# Changes to an antibody Fv against a cyanobacterial ester cyclase

Target, ester cyclase from Cyanophyceae: MDSNLSRDRLAGNKALIRRFYGDVWNQKKLELLPEILSPRFCWHEPYEADDITNLEAAIAFLKVLFTAFPDYTIEIEDLFGEGDRIAVRWLGSGTHLGELKGIPPTGRNISIPGTSIFCIEAGMISEYWTSLDSLLVMAEIGAFDAGR

Starting Fv, with each chain numbered sequentially: VH: EVQLQESGPSLVKPSQTLSLTCSVTGDSFSRPQWSWIRKFPGNKLEYMGYILSNGSTGYHPSLKSRISITRDTSKNQYYLQLNSVTTEDTATYYCASILGAVWGAGTTVTVSS VL: DIVLTQSPATLSVTPGDSVSLSCRASQSIRRHLHWYQQKSHESPRLLIKYAKHLESGIPSRFSGSGSGTDFTLSINSVETEDFGMYFCQQLLDNIYTFGGGTKLEIK

Predicted complex (target, then binder):
Amino acid sequence: MDSNLSRDRLAGNKALIRRFYGDVWNQKKLELLPEILSPRFCWHEPYEADDITNLEAAIAFLKVLFTAFPDYTIEIEDLFGEGDRIAVRWLGSGTHLGELKGIPPTGRNISIPGTSIFCIEAGMISEYWTSLDSLLVMAEIGAFDAGR
Amino acid sequence: EVQLQESGPSLVKPSQTLSLTCSVTGDSFSRPQWSWIRKFPGNKLEYMGYILSNGSTGYHPSLKSRISITRDTSKNQYYLQLNSVTTEDTATYYCASILGAVWGAGTTVTVSS
Amino acid sequence: DIVLTQSPATLSVTPGDSVSLSCRASQSIRRHLHWYQQKSHESPRLLIKYAKHLESGIPSRFSGSGSGTDFTLSINSVETEDFGMYFCQQLLDNIYTFGGGTKLEIK
């Protein structure tokens, strides 16, 4: 019984993460965030000055990202978990069609590998860490090209 | 609902400049960035170029010497100029969103003496 | 320059057949490929984004697969409204060029 409940909980947690990427990130359904993010969630984004700890901040962050890359698409490359933790290796792709960190749109495409680790409590994301190579993002949009 | 409508001449003489207008309606939050694509007789598509929200442009290398894409954001209009046309520029011309989700109806331009 | 080669140039089928259309890139474009349909007297319609992501409003009989250099558009049980031209388009940097097209026609 305990192993079946643990298997069912893990499957449910994996389904939540697939919904998070599929609906929120890939289909831009920001209205679903209250169903997915715990009321006191903490989102650790490595290149933001502060952690994202409320829904308004999460929506604002995603709006900036989706303005810069309106077609941003996450592909899950690996998804696995243990207990209430889920790890994801992903590939993010998009076209630079809006301002990003002071860089005006360039029309260039990006493909950025990343990893994220999630803590899930009561069927909701309570904590979330993302690691990605931000220098690769800047290089792919041409931020280091001469004459910039 | 965003709508794109191409307008301009249907007939242009060789060596002249082809000038087309794309009028954009139905989106008060539209970013001022759009593209031009053409379809040749024989059903070949060519992505001609785009103008981005900051006004910068990207052009197909084969057209770079004679193409210009500009805009008037106060009119929500986007313009294609193609200089020194030949009969090989006969095509149906479309404006579209840069990533192809929205297209105008197209306008057919014949280049002939 | 990235060249997209579509094959076959023409594909003649009976409604109800299942078909696959090929797009091959001259160098890796990772997953940066769109698929379009253009029926007679209509503007192109976006079908598939990033090799396999179905655009909103497109019937589920359409699907895409592939990455790198080899890409496939599949239509499960072709309907009469599906006849027309199909184009792939690469979105890797610079200008987003198209393949030469495949004509899907009734047998």

All structures and changes in binding described here were computed, not measured.

## Heavy N54→G + light N94→H

Heavy N54, in CDR-H2, lay against target P104 and P105, while light N94, in CDR-L3, grazed target G107. Per the model, binding fell far below that of the starting design, which remained the current lead. No reliable complex emerged. Glycine may have cost the contact with the prolines, but the two changes could not be separated.

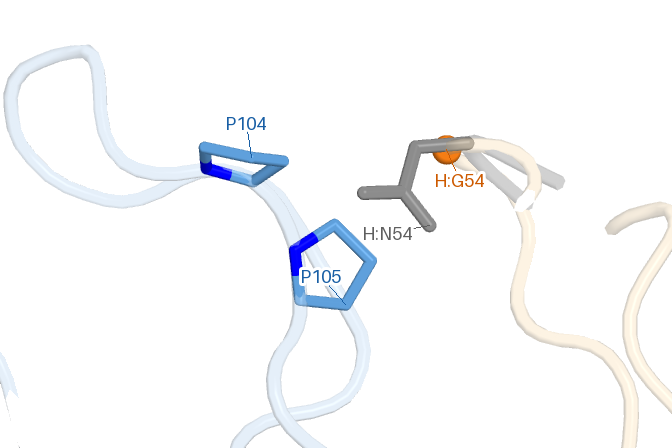
Heavy N54→G beside target P104 and P105, with the old side chain gray, the new one orange and target residues blue. The close-ups each come from a single predicted structure, whose polar contacts are dashed; the text counts only contacts that most of the models share.

## Heavy S53→M + light R30→N

Heavy S53 (CDR-H2) brushed target L97 and P105. Light R30 (CDR-L1) rested on target S111 and formed a salt bridge with target E140. The predicted effect on affinity was severely detrimental, and the variant could not be placed with confidence. Methionine may have crowded the target, or neutral asparagine may have been a poor partner for the glutamate.

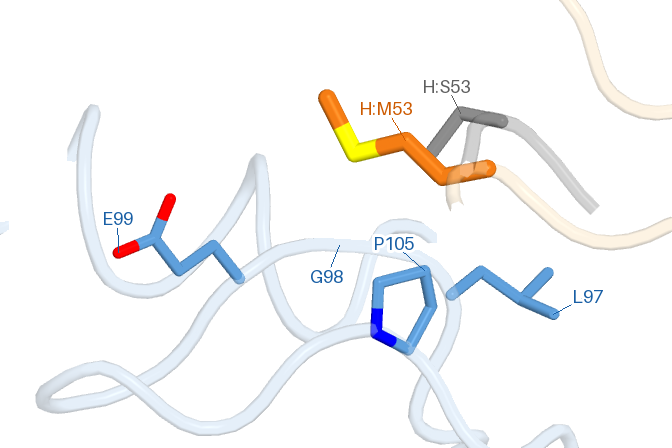
Heavy S53→M near target L97 and P105, overlaid on the earlier pose.

## Heavy Q33→F + light H32→N

Heavy Q33 (CDR-H1) hydrogen-bonded to the backbone of target L97. Light H32 (CDR-L1) lay on target N109 and hydrogen-bonded to target S111. This variant was predicted to bind far more loosely than the current lead, and its binding mode was uncertain. Phenylalanine cannot make glutamine's hydrogen bond and asparagine offers less surface than histidine, so either could have been responsible.

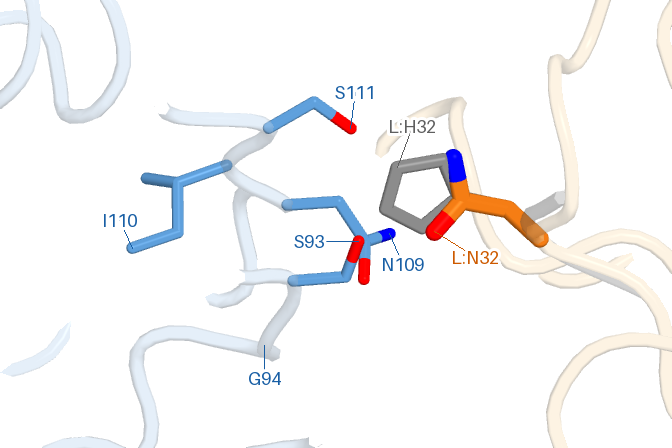
Light H32→N near target N109, I110 and S111, overlaid on the earlier pose.

## Heavy L99→R + light Y50→F

Heavy L99 (CDR-H3) sat against target D71, T95 and L97. Light Y50 (CDR-L2) hydrogen-bonded to target D71, T95 and N109, and also contacted target S93. If tested, the pair would be expected to finish far behind the current lead. The model found no convincing arrangement. Adding a long, charged side chain while removing a well-connected hydroxyl plausibly disrupted the patch they shared.

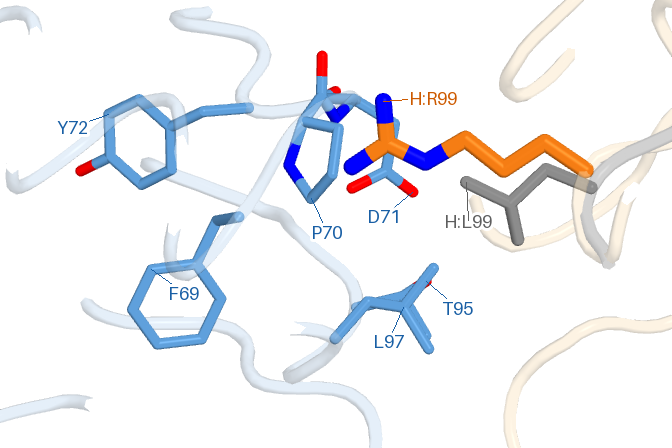
Heavy L99→R among target D71, T95 and L97, overlaid on the earlier pose.

## Light H32→F

Light H32, which contacted target N109 and hydrogen-bonded to target S111, was now changed alone. Modelled binding moved upward, and this variant became the current lead.

Phenylalanine gave up the hydrogen bond but spread across target N109, I110 and S111. Elsewhere, light Y50 gained contact with target G94, and light N94 hydrogen-bonded to the backbone of target T106. A broad nonpolar ring apparently suited the face of this strand better than a smaller polar one.

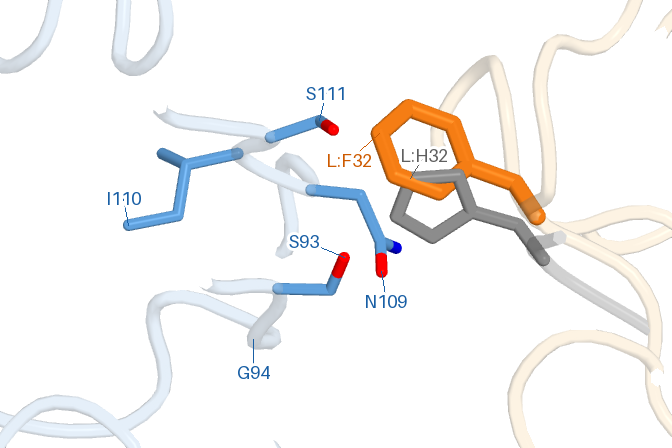
Light H32→F against target N109, I110 and S111.

## Heavy L99→K

Lysine replaced the leucine that sat against target D71, T95 and L97. The computed effect on affinity was strongly detrimental, with no trustworthy complex. Although target D71 offered a negative charge, lysine was probably too long, or too costly to remove from water, for this site. That also made arginine a plausible culprit in the earlier pair.

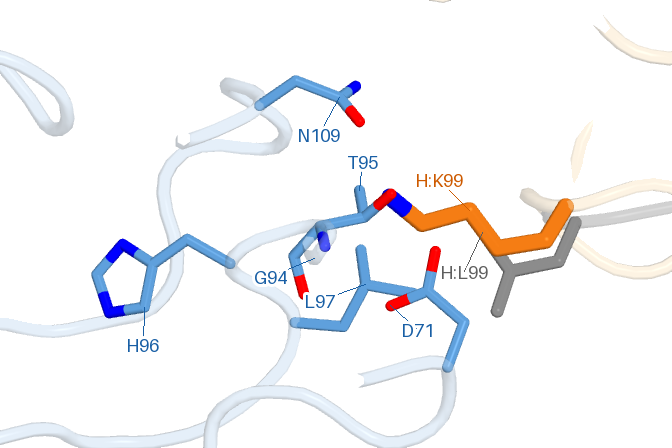
Heavy L99→K near target D71, T95 and L97, overlaid on the earlier pose.

## Heavy Q33→W + light R30→Q

Heavy Q33 still bonded to the backbone of target L97. Light R30 bonded to the backbone of target S111 and paired with target E140. The variant was predicted to hold the target much more loosely than the current lead, and its position was unresolved. A bulky ring in place of the glutamine and the loss of the arginine's charge were both credible causes.

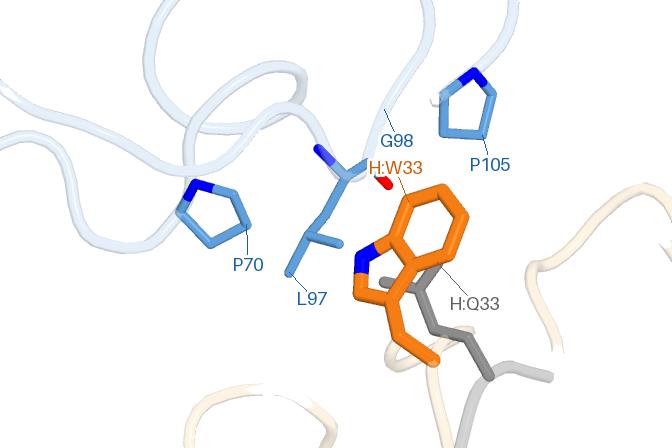
Heavy Q33→W near target P70, L97 and P105, overlaid on the earlier pose.

## Light R31→L + light N94→T

Light R31 (CDR-L1) formed salt bridges with target E75 and E77 and leaned on target L91. Light N94 bonded to the backbone of target T106. In a test, this variant should trail the current lead by a wide margin, according to the model, which could not settle on a complex. Leucine would leave the glutamates without their partner, though threonine might also have contributed.

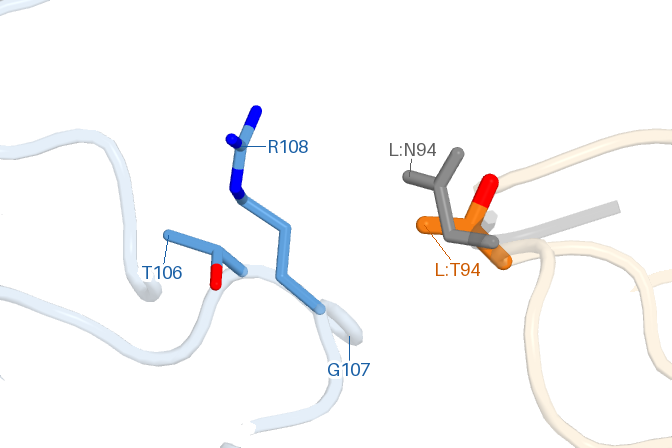
Light N94→T beside target T106, G107 and R108.

## Heavy L99→T + light L91→N

Heavy L99 touched target D71, T95 and L97. Light L91 (CDR-L3) rested on target N109 and bonded to it through its own backbone. Predicted binding rose, and both changes passed into the current lead.

Heavy T99 touched only target D71. Light N91 kept the backbone bond and added hydrogen bonds to target T95 and N109. Light Y50 gained contact with target T73 and the backbone of target T95, while heavy Q33 and light N94 lost their bonds to the target backbone. The smaller threonine may have let the interface resettle, but this variant alone could not assign the credit.

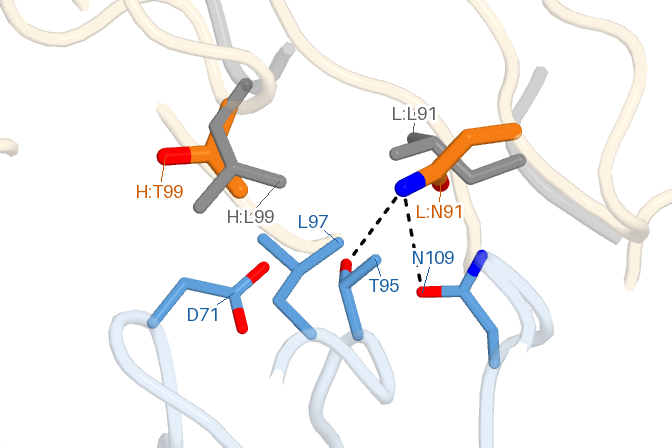
Heavy L99→T + light L91→N with target D71, T95, L97 and N109.

## Heavy S53→T + heavy T99→S

Heavy S53 barely reached target L97 and P105, and heavy T99 lay against target D71. The expected effect on affinity was very harmful, and no dependable structure resulted. One change added a methyl group and the other removed one. The contacts did not explain so large a drop.

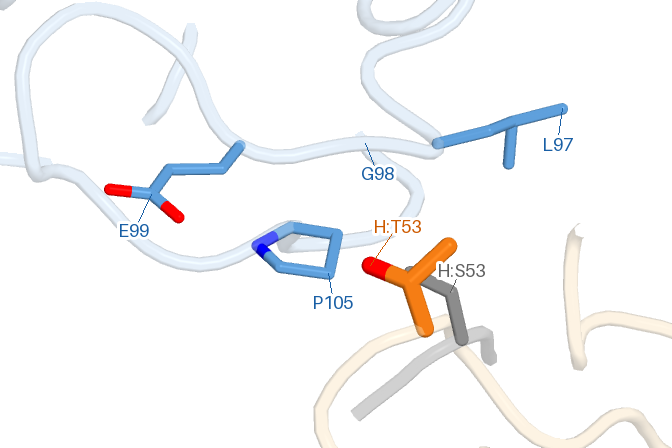
Heavy S53→T near target L97 and P105.

## Heavy R31→F + light Y50→W

Heavy R31 (CDR-H1) skimmed target T67. Light Y50 hydrogen-bonded to target D71, T95 and N109 and covered target T73, S93 and G94. The variant was predicted to bind about as tightly as the current lead, so neither change was kept.

Heavy F31 settled on target T67. Light W50 covered a similar patch, bonding to target T73 and the backbone of target D71, and light K49 gained a salt bridge to target D71. Another aromatic hydrogen-bond donor therefore seemed acceptable, although opposing effects could have cancelled.

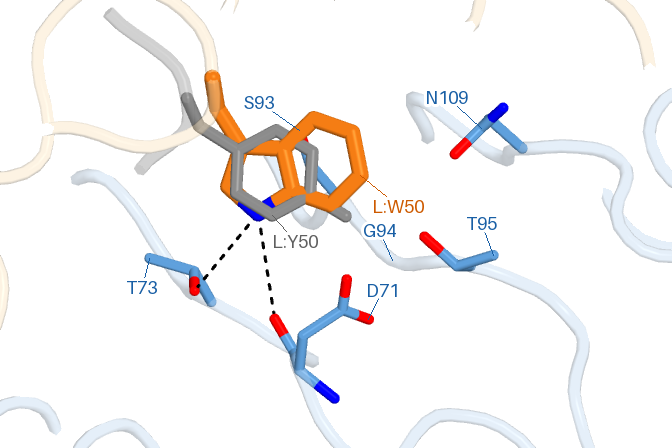
Light Y50→W over target D71, T73, S93, G94, T95 and N109.

## Light N91→L + light N94→Q

Light N91 hydrogen-bonded to target T95 and N109, and light N94 rested on target G107. If tested, this variant would be expected to come out ahead, and it became the current lead.

The restored leucine lay on target N109 and kept the backbone bond. Light Q94 reached target R108 and bonded to the backbone of target T106. Heavy Q33 regained its bond to target L97 and light K49 bonded to target T73, while light Y50 lost some contacts. Nonpolar packing, glutamine's longer reach or both could have explained the gain.

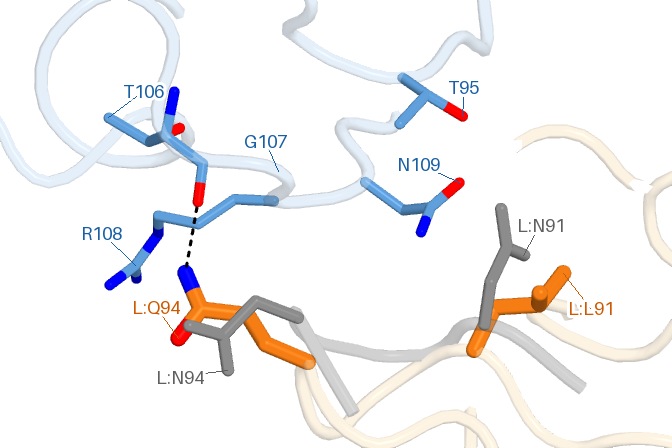
Light N91→L + light N94→Q with target T95, T106, R108 and N109.

## Light Q94→N

Light Q94 bonded to the backbone of target T106 and lay against target R108. Per the model, shortening it moved binding neither up nor down to any clear degree, and glutamine stayed.

Asparagine only grazed those residues, so the contacts apparently added little. This pointed to light L91 as the source of the preceding gain. The variant also differed from the earlier light H32→F lead only by heavy L99→T, which indirectly credited that threonine.

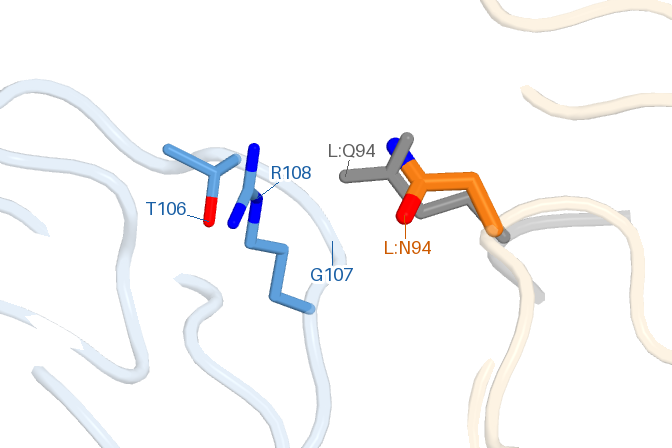
Light Q94→N beside target T106, G107 and R108.

## Heavy R31→E

In the current lead, heavy R31 hydrogen-bonded to the backbone of target T67. No real effect on affinity was predicted, and arginine was retained. Glutamate made only faint contact with target T67. Tolerance of a reversed charge suggested a peripheral position.

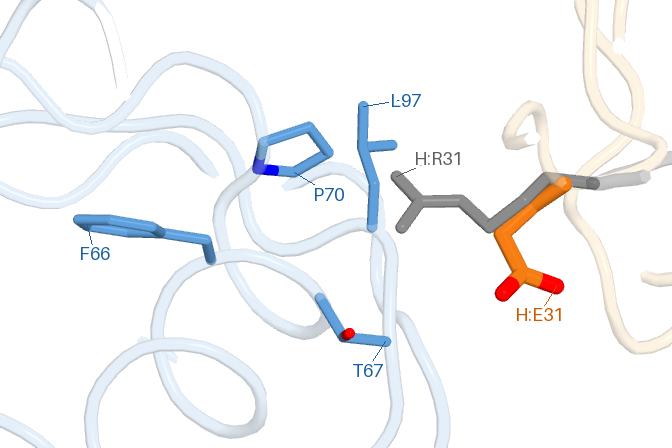
Heavy R31→E near target F66, T67 and P70.

## Heavy Q33→L

Heavy Q33 both touched target L97 and bonded to its backbone. The variant was predicted to bind more loosely than the current lead and was dropped. Leucine kept the contact but lost the hydrogen bond, which probably accounted for the decline. The aromatic replacements tried earlier had also removed this amide.

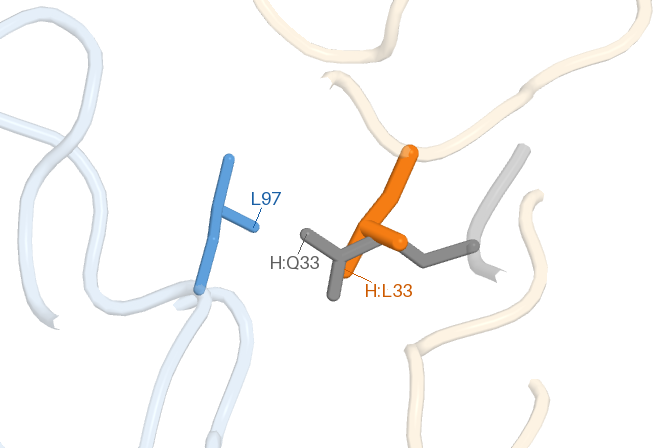
Heavy Q33→L against target L97.

## The resulting design and what the target wants

The best design carried heavy L99→T + light H32→F + light N94→Q. Its modelled interface was confident, and its predicted binding was far better than the starting design's.

Its sequence: VH: EVQLQESGPSLVKPSQTLSLTCSVTGDSFSRPQWSWIRKFPGNKLEYMGYILSNGSTGYHPSLKSRISITRDTSKNQYYLQLNSVTTEDTATYYCASITGAVWGAGTTVTVSS VL: DIVLTQSPATLSVTPGDSVSLSCRASQSIRRFLHWYQQKSHESPRLLIKYAKHLESGIPSRFSGSGSGTDFTLSINSVETEDFGMYFCQQLLDQIYTFGGGTKLEIK

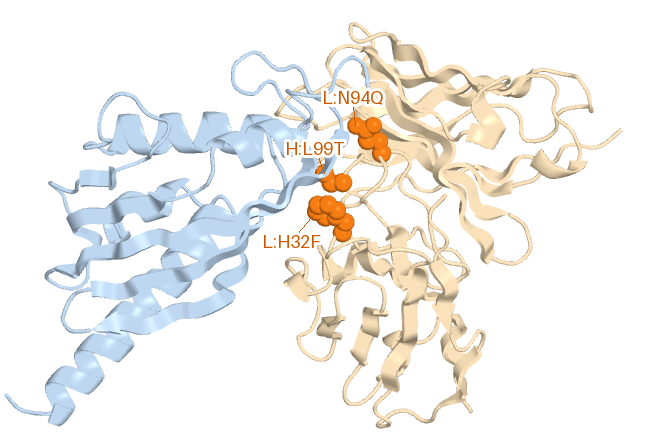
The whole final complex, with the target pale blue, the binder pale orange and side chains that differ from the start as orange spheres.

The predictions favored nonpolar cover for the target strand from N109 to S111, supplied by light F32 and light L91. Beside target D71, they favored compact threonine at heavy 99 and disfavored a long cation. At heavy 33, they favored glutamine, able to bond to the backbone of target L97. Light 50 accommodated tyrosine or tryptophan, both aromatic hydrogen-bond donors, over target S93 and G94.

Evidence from paired changes was less certain, but it favored keeping light R30 and light R31 opposite target E140 and E77, and leaving heavy S53 and heavy N54 intact near target P105. Heavy 31 was permissive, and light 94 accepted either amide. Overall, the predictions favored avoiding lost salt bridges, nonpolar replacements at heavy 33, and lysine, arginine or possibly serine at heavy 99.